Target, a helix-turn-helix domain-containing protein from Actinomycetes: MSEAADRNPRVRLTSSSETGRAALATTDAAYYIGLAPATLKKWRVTGDGPPYVKIGTRIVYLVEDLHAWLLAHRIK

Starting antibody Fv, numbered sequentially along each chain: VH: QVQLQQSGPELVRPGVSVKISCKGSGYNFDISLMHWVKQSHAKSLEWIGVFLILRSKPNYNQKFKGRATMTVDKSSSTAYMELARLTSEDSAIYYCARLNMESLLEVGLSYWGQGTSVTVSS VL: DIVLTQSPASLAVSLGQRATISCRASESVNEDGDDLLNWFQQKPGQPPKLLISAASTLASGVPARFIGSGSGTDFSLNIHPVEEDDTAMYFCQQSLEYPYTFGGGTKLEIK

The predicted pose of the binder on its target:
């Protein structure tokens, strides 16, 4: 469990050992959903894109949120 | 326990291919990423690429594109990296590596295979 | 590609003293306050071991005497006090963009 998560009000608390929640930093997250990292960076500023977690200065994306975001934005 | 178990050492002639395996256990292999890294003479480290297992999608370092081929077998939780047209400069230790995806603080290459030594003899 | 330059290439430090290893990136590895620069330790015959992620975050099980600092393009790894077990190669690595790139390594010896 992350000690930093308890101190940052924007950070979701997690128990990685029990839930198996997977997280990726921006470049890997962008690759995971098939987008450029600059797109995710832009969307953090504009308020678009998948949810992310900020722990101090660290920015990560939960894989479950990336999957949900992809499903919600599926284009036929 | 997350474990990455690689195939054993290879001694090969120039011009042939080698295919290295990396079996992942103790985590959800199918939704993860597998990285591959080359180390020459136990010092110089070079990123070969990353494989997105969910979509069977590789991303190669341009230096290795056309010679390296990354694949997976989801049913056995095993990733493969094949390097073709080997020369003596390809003699190195090859690692598979996985990001720590279970910690929000420590998001880096925390899990490494034991390494596969490839020797290309002239 | 982001080039990482480490200095020195090798250093010898007396037991209990401070070792400082420098890593300089050819362009900033900072993204919205997140410095995507990692440090690895590698002992002979072993794979690299993550010491520090994101410039200053200590990896699990790594002693607090390993201290990462810096931002943007200039980073350092400090080891204080240096112990015999610290004899190893040290590499910086950036994860801001693909391809991931590594520094050339710094050999630390305890004299």
């Amino acid at each position: 469990m992350s000690e930093a998560a308890d101190r940052n009000p924007r950070v979701r608390l997690t128990s990685s050992s029990e839930t198996g929640r997977a997280a990726l930093a921006t470049t890997d997250a962008a690759y995971y959903i098939g987008l450029a990292p600059a797109t995710l960076k832009k969307w953090r500023v504009t308020g678009d894109g998948p949810p992310y977690v900020k722990i101090g200065t660290r920015i990560v994306y939960l894989v479950e949120d990336l999957h949900a975001w992809l499903l919600a934005h599926r284009i036929k | 326990q997350v474990q990455l178990q690689q195939s054993g050492p290879e001694l090969v002639r120039p011009g042939v291919s080698v295919k290295i395996s990396c079996k992942g256990s103790g985590y959800n292999f199918d939704i993860s990423l597998m990285h591959w890294v080359k180390q020459s003479h136990a010092k110089s480290l070079e990123w070969i690429g990353v494989f997105l297992i969910l979509r069977s999608k590789p991303n190669y370092n341009q230096k290795f594109k056309g010679r390296a081929t990354m694949t997976v077998d989801k049913s056995s939780s095993t990733a493969y990296m094949e390097l073709a047209r080997l020369t003596s400069e390809d003699s190195a230790i090859y690692y598979c590596a996985r990001l720590n995806m279970e910690s929000l603080l420590e998001v880096g290459l925390s899990y490494w295979g034991q390494g596969t030594s490839v020797t290309v003899s002239s | 590609d982001i080039v990482l330059t480490q200095s020195p290439a090798s250093l010898a430090v007396s037991l209990g003293q401070r070792a400082t290893i420098s890593c300089r990136a050819s362009e900033s590895v900072n993204e919205d306050g997140d410095d995507l620069l990692n440090w690895f330790q590698q002992k002979p015959g072993q794979p690299p071991k993550l010491l520090i992620s994101a410039a200053s975050t200590l990896a699990s099980g790594v002693p607090a005497r390993f201290i990462g600092s810096g931002s943007g393009t200039d980073f350092s790894l400090n080891i204080h006090p240096v112990e015999e077990d610290d004899t190893a190669m040290y590499f910086c690595q950036q994860s801001l963009e693909y391809p991931y790139t590594f520094g050339g390594g710094t050999k630390l010896e305890i004299k």

The structures described here, and the effect of every sequence change, were computed rather than measured.

In the starting complex, the heavy chain covered the target's helical residues Asp28, Tyr31 and Tyr32, while its CDR-H3 ran along loop residues Ala22 to Leu24 and reached Ile55 on a strand. The light chain met Thr27 and Asp28 with CDR-L3, and faced Lys41, Arg44 and Arg58 with CDR-L1.

## Variant 1: Light-chain position 34

Light-chain D34K was predicted to impair binding. Asp34, in CDR-L1, had formed a salt bridge with target Arg58 and a hydrogen bond to the Ile59 backbone. With lysine, the complex could not be placed reliably, plausibly because two positive charges now faced each other.

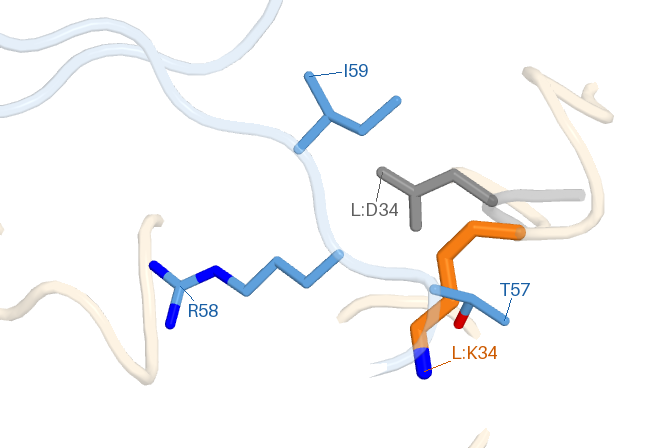
Light-chain D34K beside target Thr57, Arg58 and Ile59, with the old side chain gray, the new one orange and target residues blue. The close-ups each come from a single predicted structure, whose polar contacts are dashed; the description keeps to bonds found in a majority of the models.

## Variant 2: Heavy-chain position 59

Heavy-chain N59Y left the ranking essentially unchanged. The CDR-H2 tyrosine lay against target Tyr31, as the asparagine had, but the hydrogen bond from its backbone was lost. Other contacts with Tyr31 disappeared too, perhaps offset by gains elsewhere.

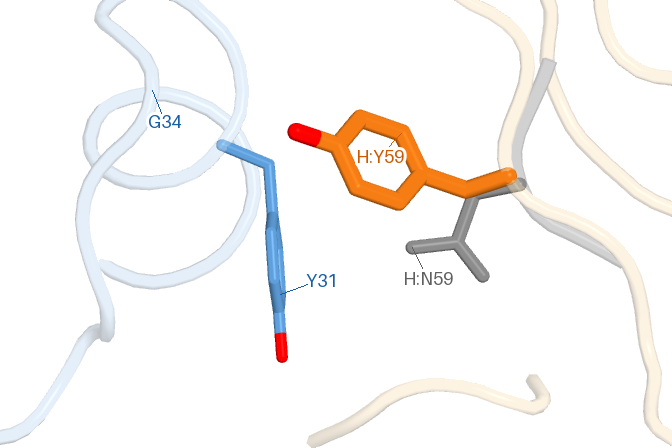
Heavy-chain N59Y with target Tyr31 and Gly34.

## Variant 3: Both chains

Heavy-chain L33F+L52F with light-chain D34N+Y98F ranked worse. No dependable binding mode emerged. Both leucines had nestled against target Tyr31 and Tyr32, where larger rings may not fit. The light-chain substitutions removed the charge paired with target Arg58 and the hydroxyl bonded to target Asp28. Any of the four could have been responsible.

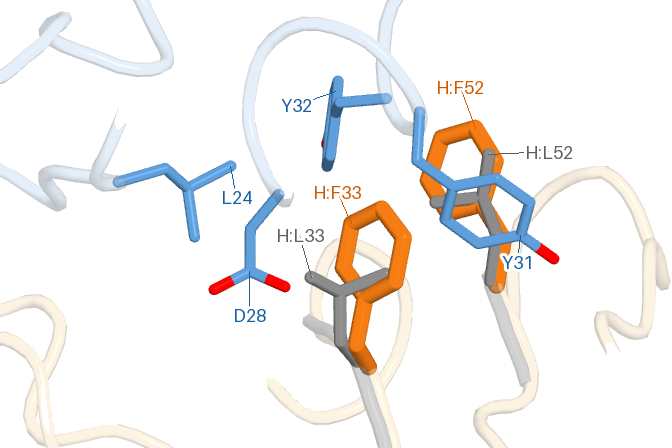
Heavy-chain L33F+L52F, laid onto the earlier design's pose, with target Leu24, Asp28, Tyr31 and Tyr32.

## Variant 4: Light-chain position 33

Light-chain G33L made no appreciable difference to predicted binding. Leucine rested on target Thr57, which glycine had only grazed, but neighboring light-chain Asp34 lost its hydrogen bond to the target's Ile59 backbone. The starting sequence remained the best design so far.

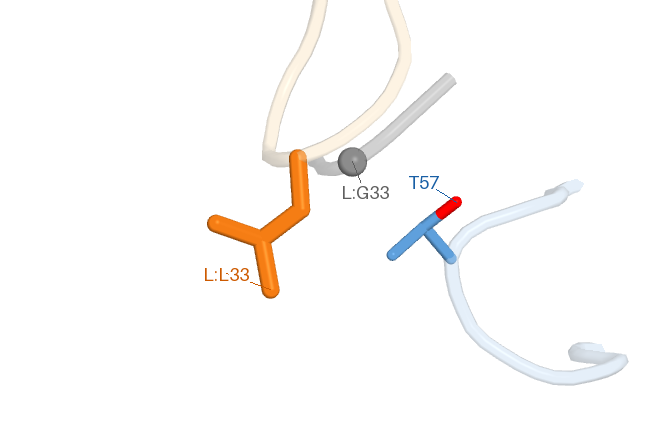
Light-chain G33L with target Thr57.

## Variant 5: Light-chain position 96

With light-chain L96E, predicted affinity increased sharply. In CDR-L3, Leu96 had engaged target Thr27 through its backbone. Glutamate kept that hydrogen bond and added a salt bridge to target Lys41, so the gain probably came from giving a nearby positive charge a partner. This became the best design so far.

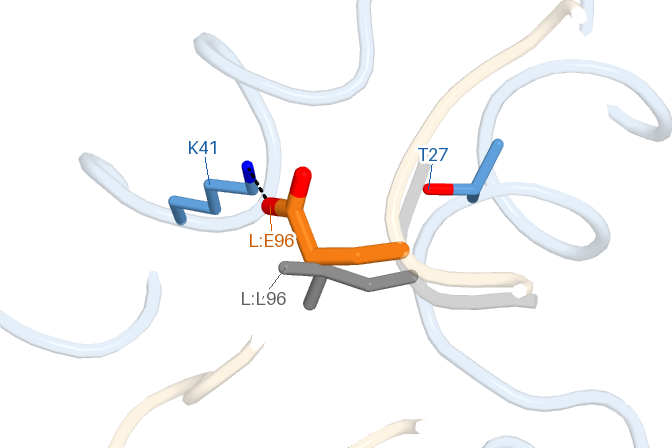
Light-chain L96E with target Thr27 and Lys41.

## Variant 6: Both chains

Heavy-chain V50F+R55E+L99I with light-chain D32W was strongly disfavored by the calculation. The light-chain tryptophan spread over target Arg44, Val45 and Ile59, but gave up the salt bridge to Arg44. In the heavy chain, position 50 lost its backbone hydrogen bond to target Tyr31, position 55 let go of Tyr32, and position 99 left Asp28. The added bulk apparently could not make up for these combined losses.

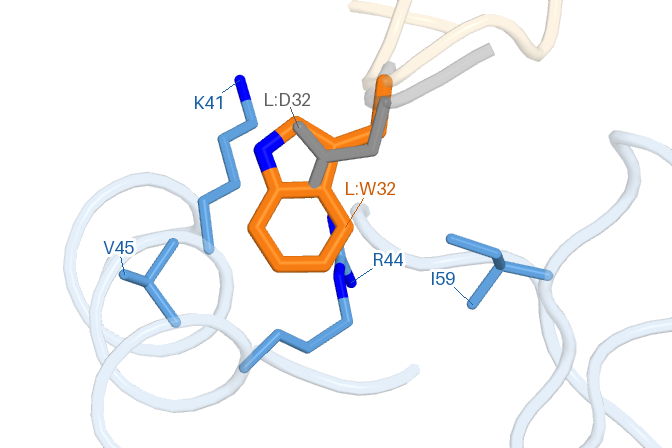
Light-chain D32W with target Lys41, Arg44, Val45 and Ile59.

## Variant 7: Both chains

Predicted binding was much weaker for heavy-chain N28A+M101F with light-chain D32I+Y98L. Heavy-chain Asn28 had been peripheral. Phe101 in CDR-H3 still touched target Ala22 and Leu24, but lacked methionine's main-chain hydrogen bond with Ala23. The light chain lost the salt bridge to target Arg44 and the hydrogen bond from position 98 to Asp28. Several polar links thus broke together, and their costs could not be separated.

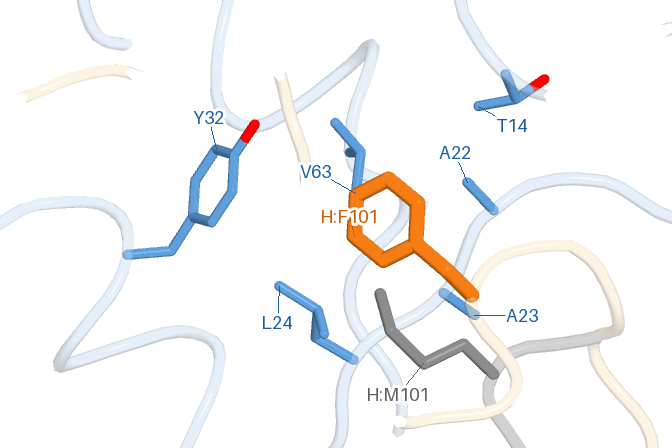
Heavy-chain M101F with target residues including Ala22, Ala23 and Leu24.

## Variant 8: Heavy-chain position 54

Heavy-chain L54F ranked level with the best design so far. The CDR-H2 ring kept leucine's contact with target Tyr32 and extended to His67, while heavy-chain Leu105 slipped off target Arg58. The extra reach brought no net advantage, and the substitution was not kept.

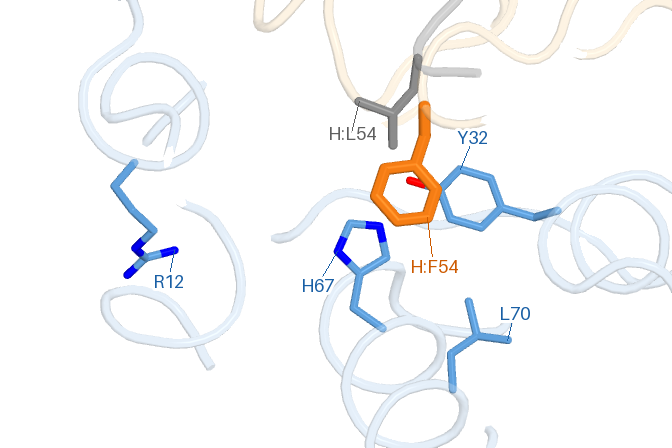
Heavy-chain L54F with target Arg12, Tyr32, His67 and Leu70.

## Variant 9: Light-chain position 31

Light-chain E31D was predicted to improve binding greatly. Glutamate had formed salt bridges with target Lys41 and Arg44. The shorter aspartate kept the one to Arg44, still touched Lys41 and hydrogen-bonded to Thr26. It may have fitted more comfortably now that light-chain Glu96 also served Lys41. The contacts did not fully explain the gain, since glutamate had bonded to Thr26 in variants 2 and 4 without benefit. E31D was carried forward alongside L96E.

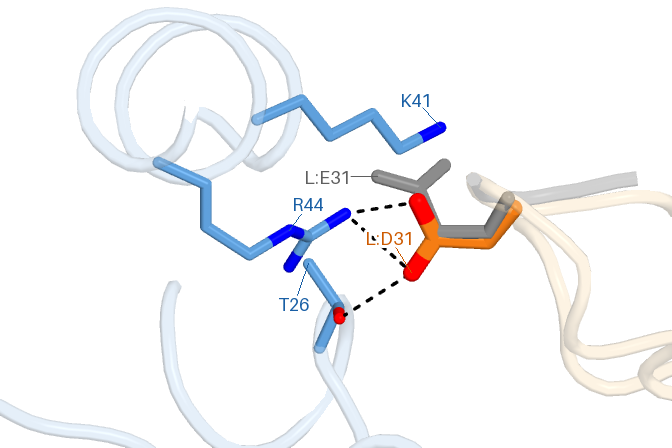
Light-chain E31D with target Thr26, Lys41 and Arg44.

## Variant 10: Heavy-chain CDRs

Heavy-chain L33R+L54S+L104N+L105N ranked far worse. The antibody no longer settled into a well-defined position. Leu33 had lain against target Tyr31, Leu54 had skimmed Tyr32 and His67, and Leu104 and Leu105 had covered Ile55. Making all four polar or charged probably deprived these surfaces of their hydrophobic partners.

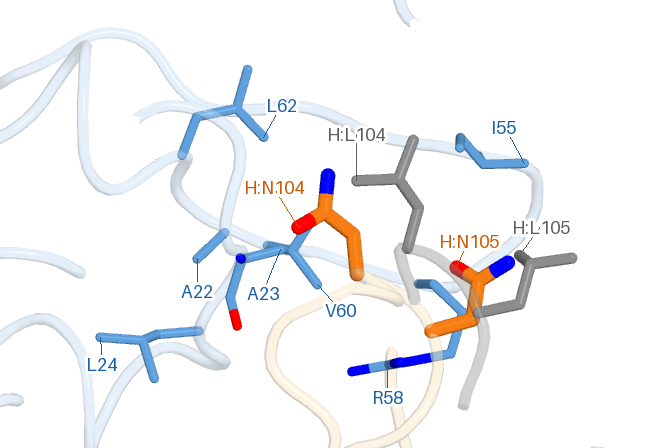
Heavy-chain L104N+L105N, laid onto the earlier design's pose, with target residues including Leu24, Ile55, Arg58 and Val60.

## Variant 11: Both chains

Predicted affinity decreased steeply with heavy-chain I31Y+R55K+M101L and light-chain D32G. In the heavy chain, Leu101 preserved methionine's contacts and Lys55 bonded to the target's Tyr32 backbone, although position 31 lost its own bond to Tyr32. In the light chain, both position 32 and Asp31 lost their salt bridges to target Arg44. That loss was a plausible cause, though it was not tested alone.

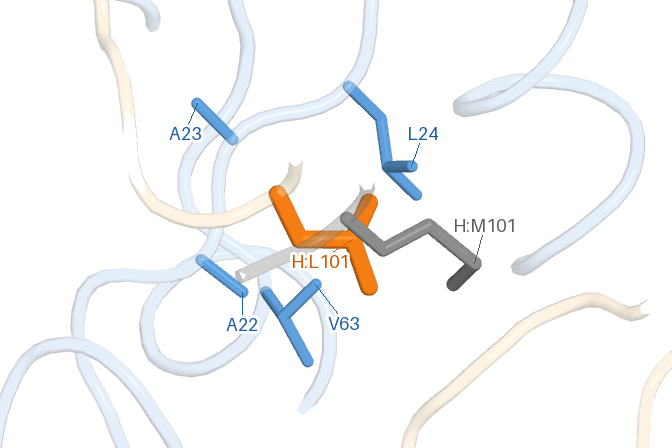
Heavy-chain M101L with target Ala22, Ala23, Leu24 and Val63.

## Variant 12: Light-chain position 30

The calculation was indifferent to light-chain N30D. Neither side chain made a lasting contact with the target, suggesting that extra negative charge in CDR-L1 did little without a partner in reach.

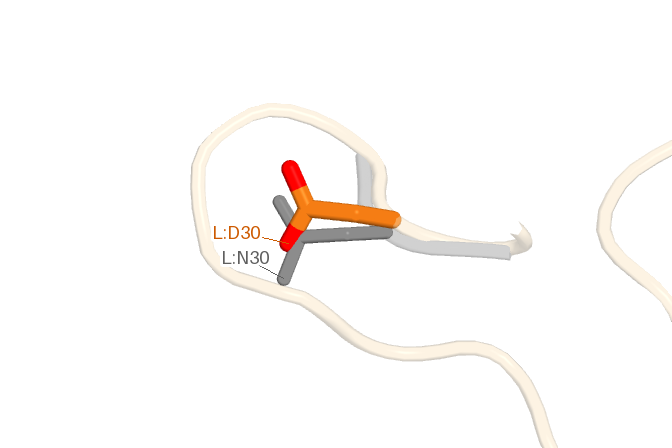
Light-chain N30D, with no target residue close enough to be drawn.

## Variant 13: Both chains

Heavy-chain R55T+L105M with light-chain L36I+Y100G was disfavored by the calculation. Heavy-chain Met105 retained leucine's contacts with target Ile55 and Arg58, while heavy-chain Arg55 and light-chain Leu36 had been only marginally engaged. The clearest loss was the hydrogen bond from light-chain Tyr100 to target Asp28, which glycine could not supply, although the other substitutions may have contributed.

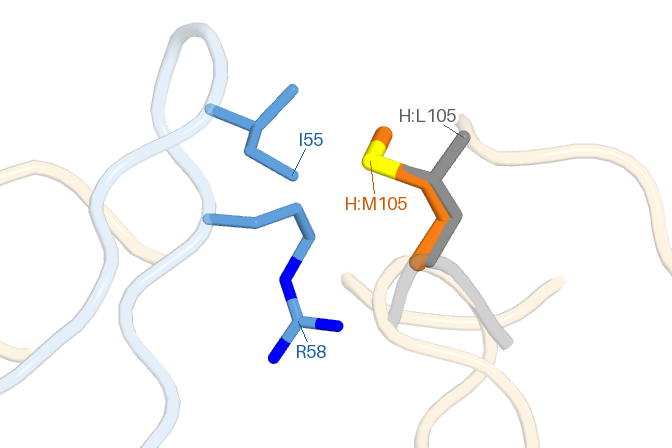
Heavy-chain L105M with target Ile55 and Arg58.

## Variant 14: Heavy-chain position 31

Predicted binding held steady with heavy-chain I31E. This CDR-H1 residue bonded to target Tyr32 through its backbone both before and after, which may explain why such a different side chain was tolerated.

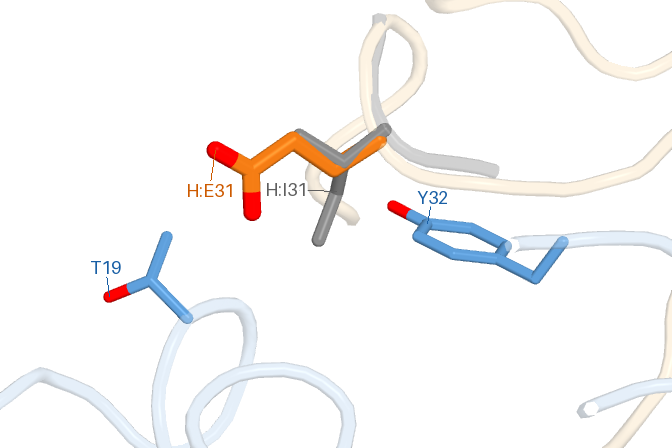
Heavy-chain I31E with target Thr19 and Tyr32.

## Variant 15: Heavy-chain CDR-H2 and CDR-H3

Heavy-chain L54F+N59W+L104I+G108A was predicted to improve binding. Phe54 lay against target Tyr32, His67 and Leu70, and Ile104 extended leucine's contact with Ile55 to Leu13 and Val60. Trp59 stayed on target Tyr31 without the earlier backbone hydrogen bond, and Ala108 made no persistent contact. Broader hydrophobic coverage was a reasonable explanation, but no single substitution could be credited, and L54F alone had been neutral in an earlier background. All four were kept.

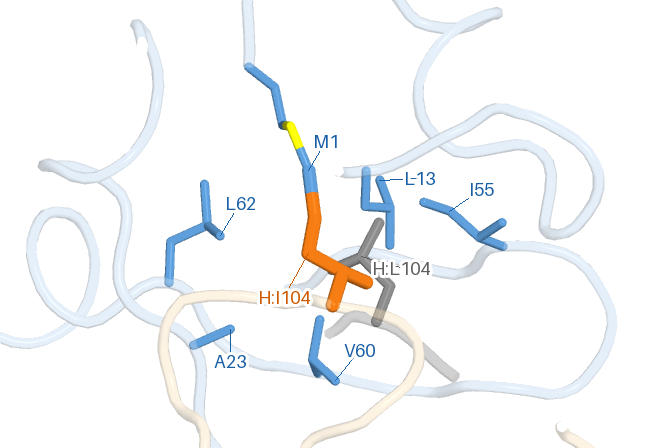
Heavy-chain L104I with target residues including Leu13, Ile55 and Val60.

## Variant 16: Both chains

Heavy-chain L99M+S103Y+I104F with light-chain Y98R ranked much worse. The antibody shifted on the target. In the heavy chain, Met99 moved from target Asp28 to Leu24, Tyr103 picked up Arg12, and Phe104 exchanged Leu13, Ile55 and Val60 for Leu62. Light-chain Arg98 replaced tyrosine's hydrogen bond to target Asp28 with a salt bridge. These new contacts apparently did not compensate for the disrupted fit.

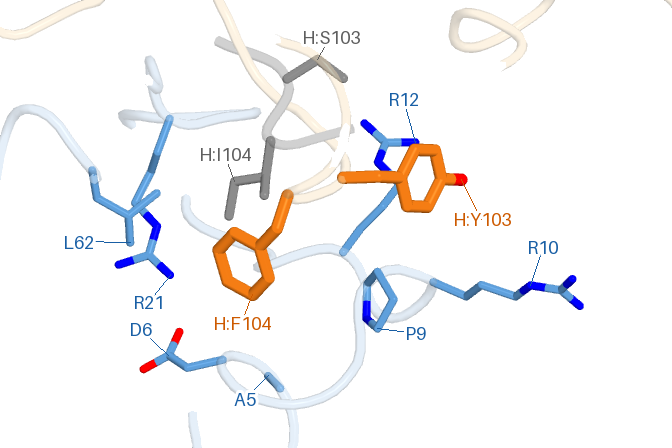
Heavy-chain I104F+S103Y with target residues including Arg12, Arg21 and Leu62.

## The final design

Variant 15 was the best overall and ranked far better than the start, with a confidently predicted interface. It carried heavy-chain L54F+N59W+L104I+G108A and light-chain E31D+L96E.

Final sequence: VH: QVQLQQSGPELVRPGVSVKISCKGSGYNFDISLMHWVKQSHAKSLEWIGVFLIFRSKPWYNQKFKGRATMTVDKSSSTAYMELARLTSEDSAIYYCARLNMESILEVALSYWGQGTSVTVSS VL: DIVLTQSPASLAVSLGQRATISCRASESVNDDGDDLLNWFQQKPGQPPKLLISAASTLASGVPARFIGSGSGTDFSLNIHPVEEDDTAMYFCQQSEEYPYTFGGGTKLEIK

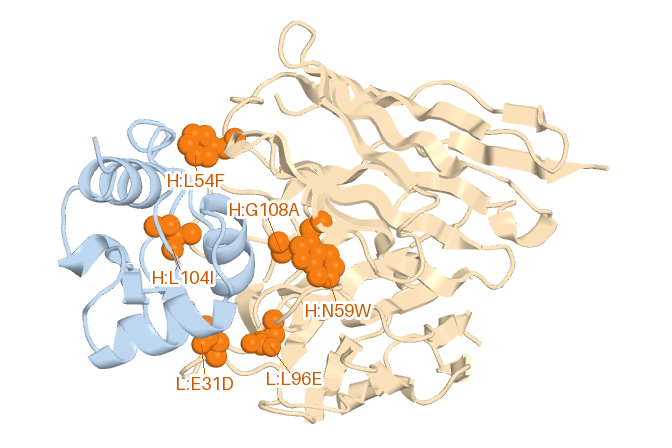
The final complex, with the target pale blue, the binder pale orange and side chains that differ from the start as orange spheres.

## What this target wants

The predictions favored acidic side chains placed directly against the target's basic residues: light-chain Glu96 at Lys41, Asp31 and Asp32 at Arg44, and Asp34 at Arg58. Positions 96 and 31 gave the clearest gains, the latter showing that length mattered as well as charge. Target Asp28 was served by hydrogen bonds from light-chain Tyr98 and Tyr100, and every variant replacing either ranked worse, though always with other substitutions present.

On the heavy chain, the predictions favored hydrophobic coverage: Leu33, Leu52, Phe54 and Trp59 around target Tyr31 and Tyr32, Met101 along Ala22 to Leu24 with its main-chain hydrogen bond intact, and aliphatic Ile104 against Leu13, Ile55 and Val60. They argued against a positive charge opposite Arg58 and, on the evidence of combined substitutions, against removing the acids at Arg44, making the heavy-chain leucines polar or crowding CDR-H3 with large rings.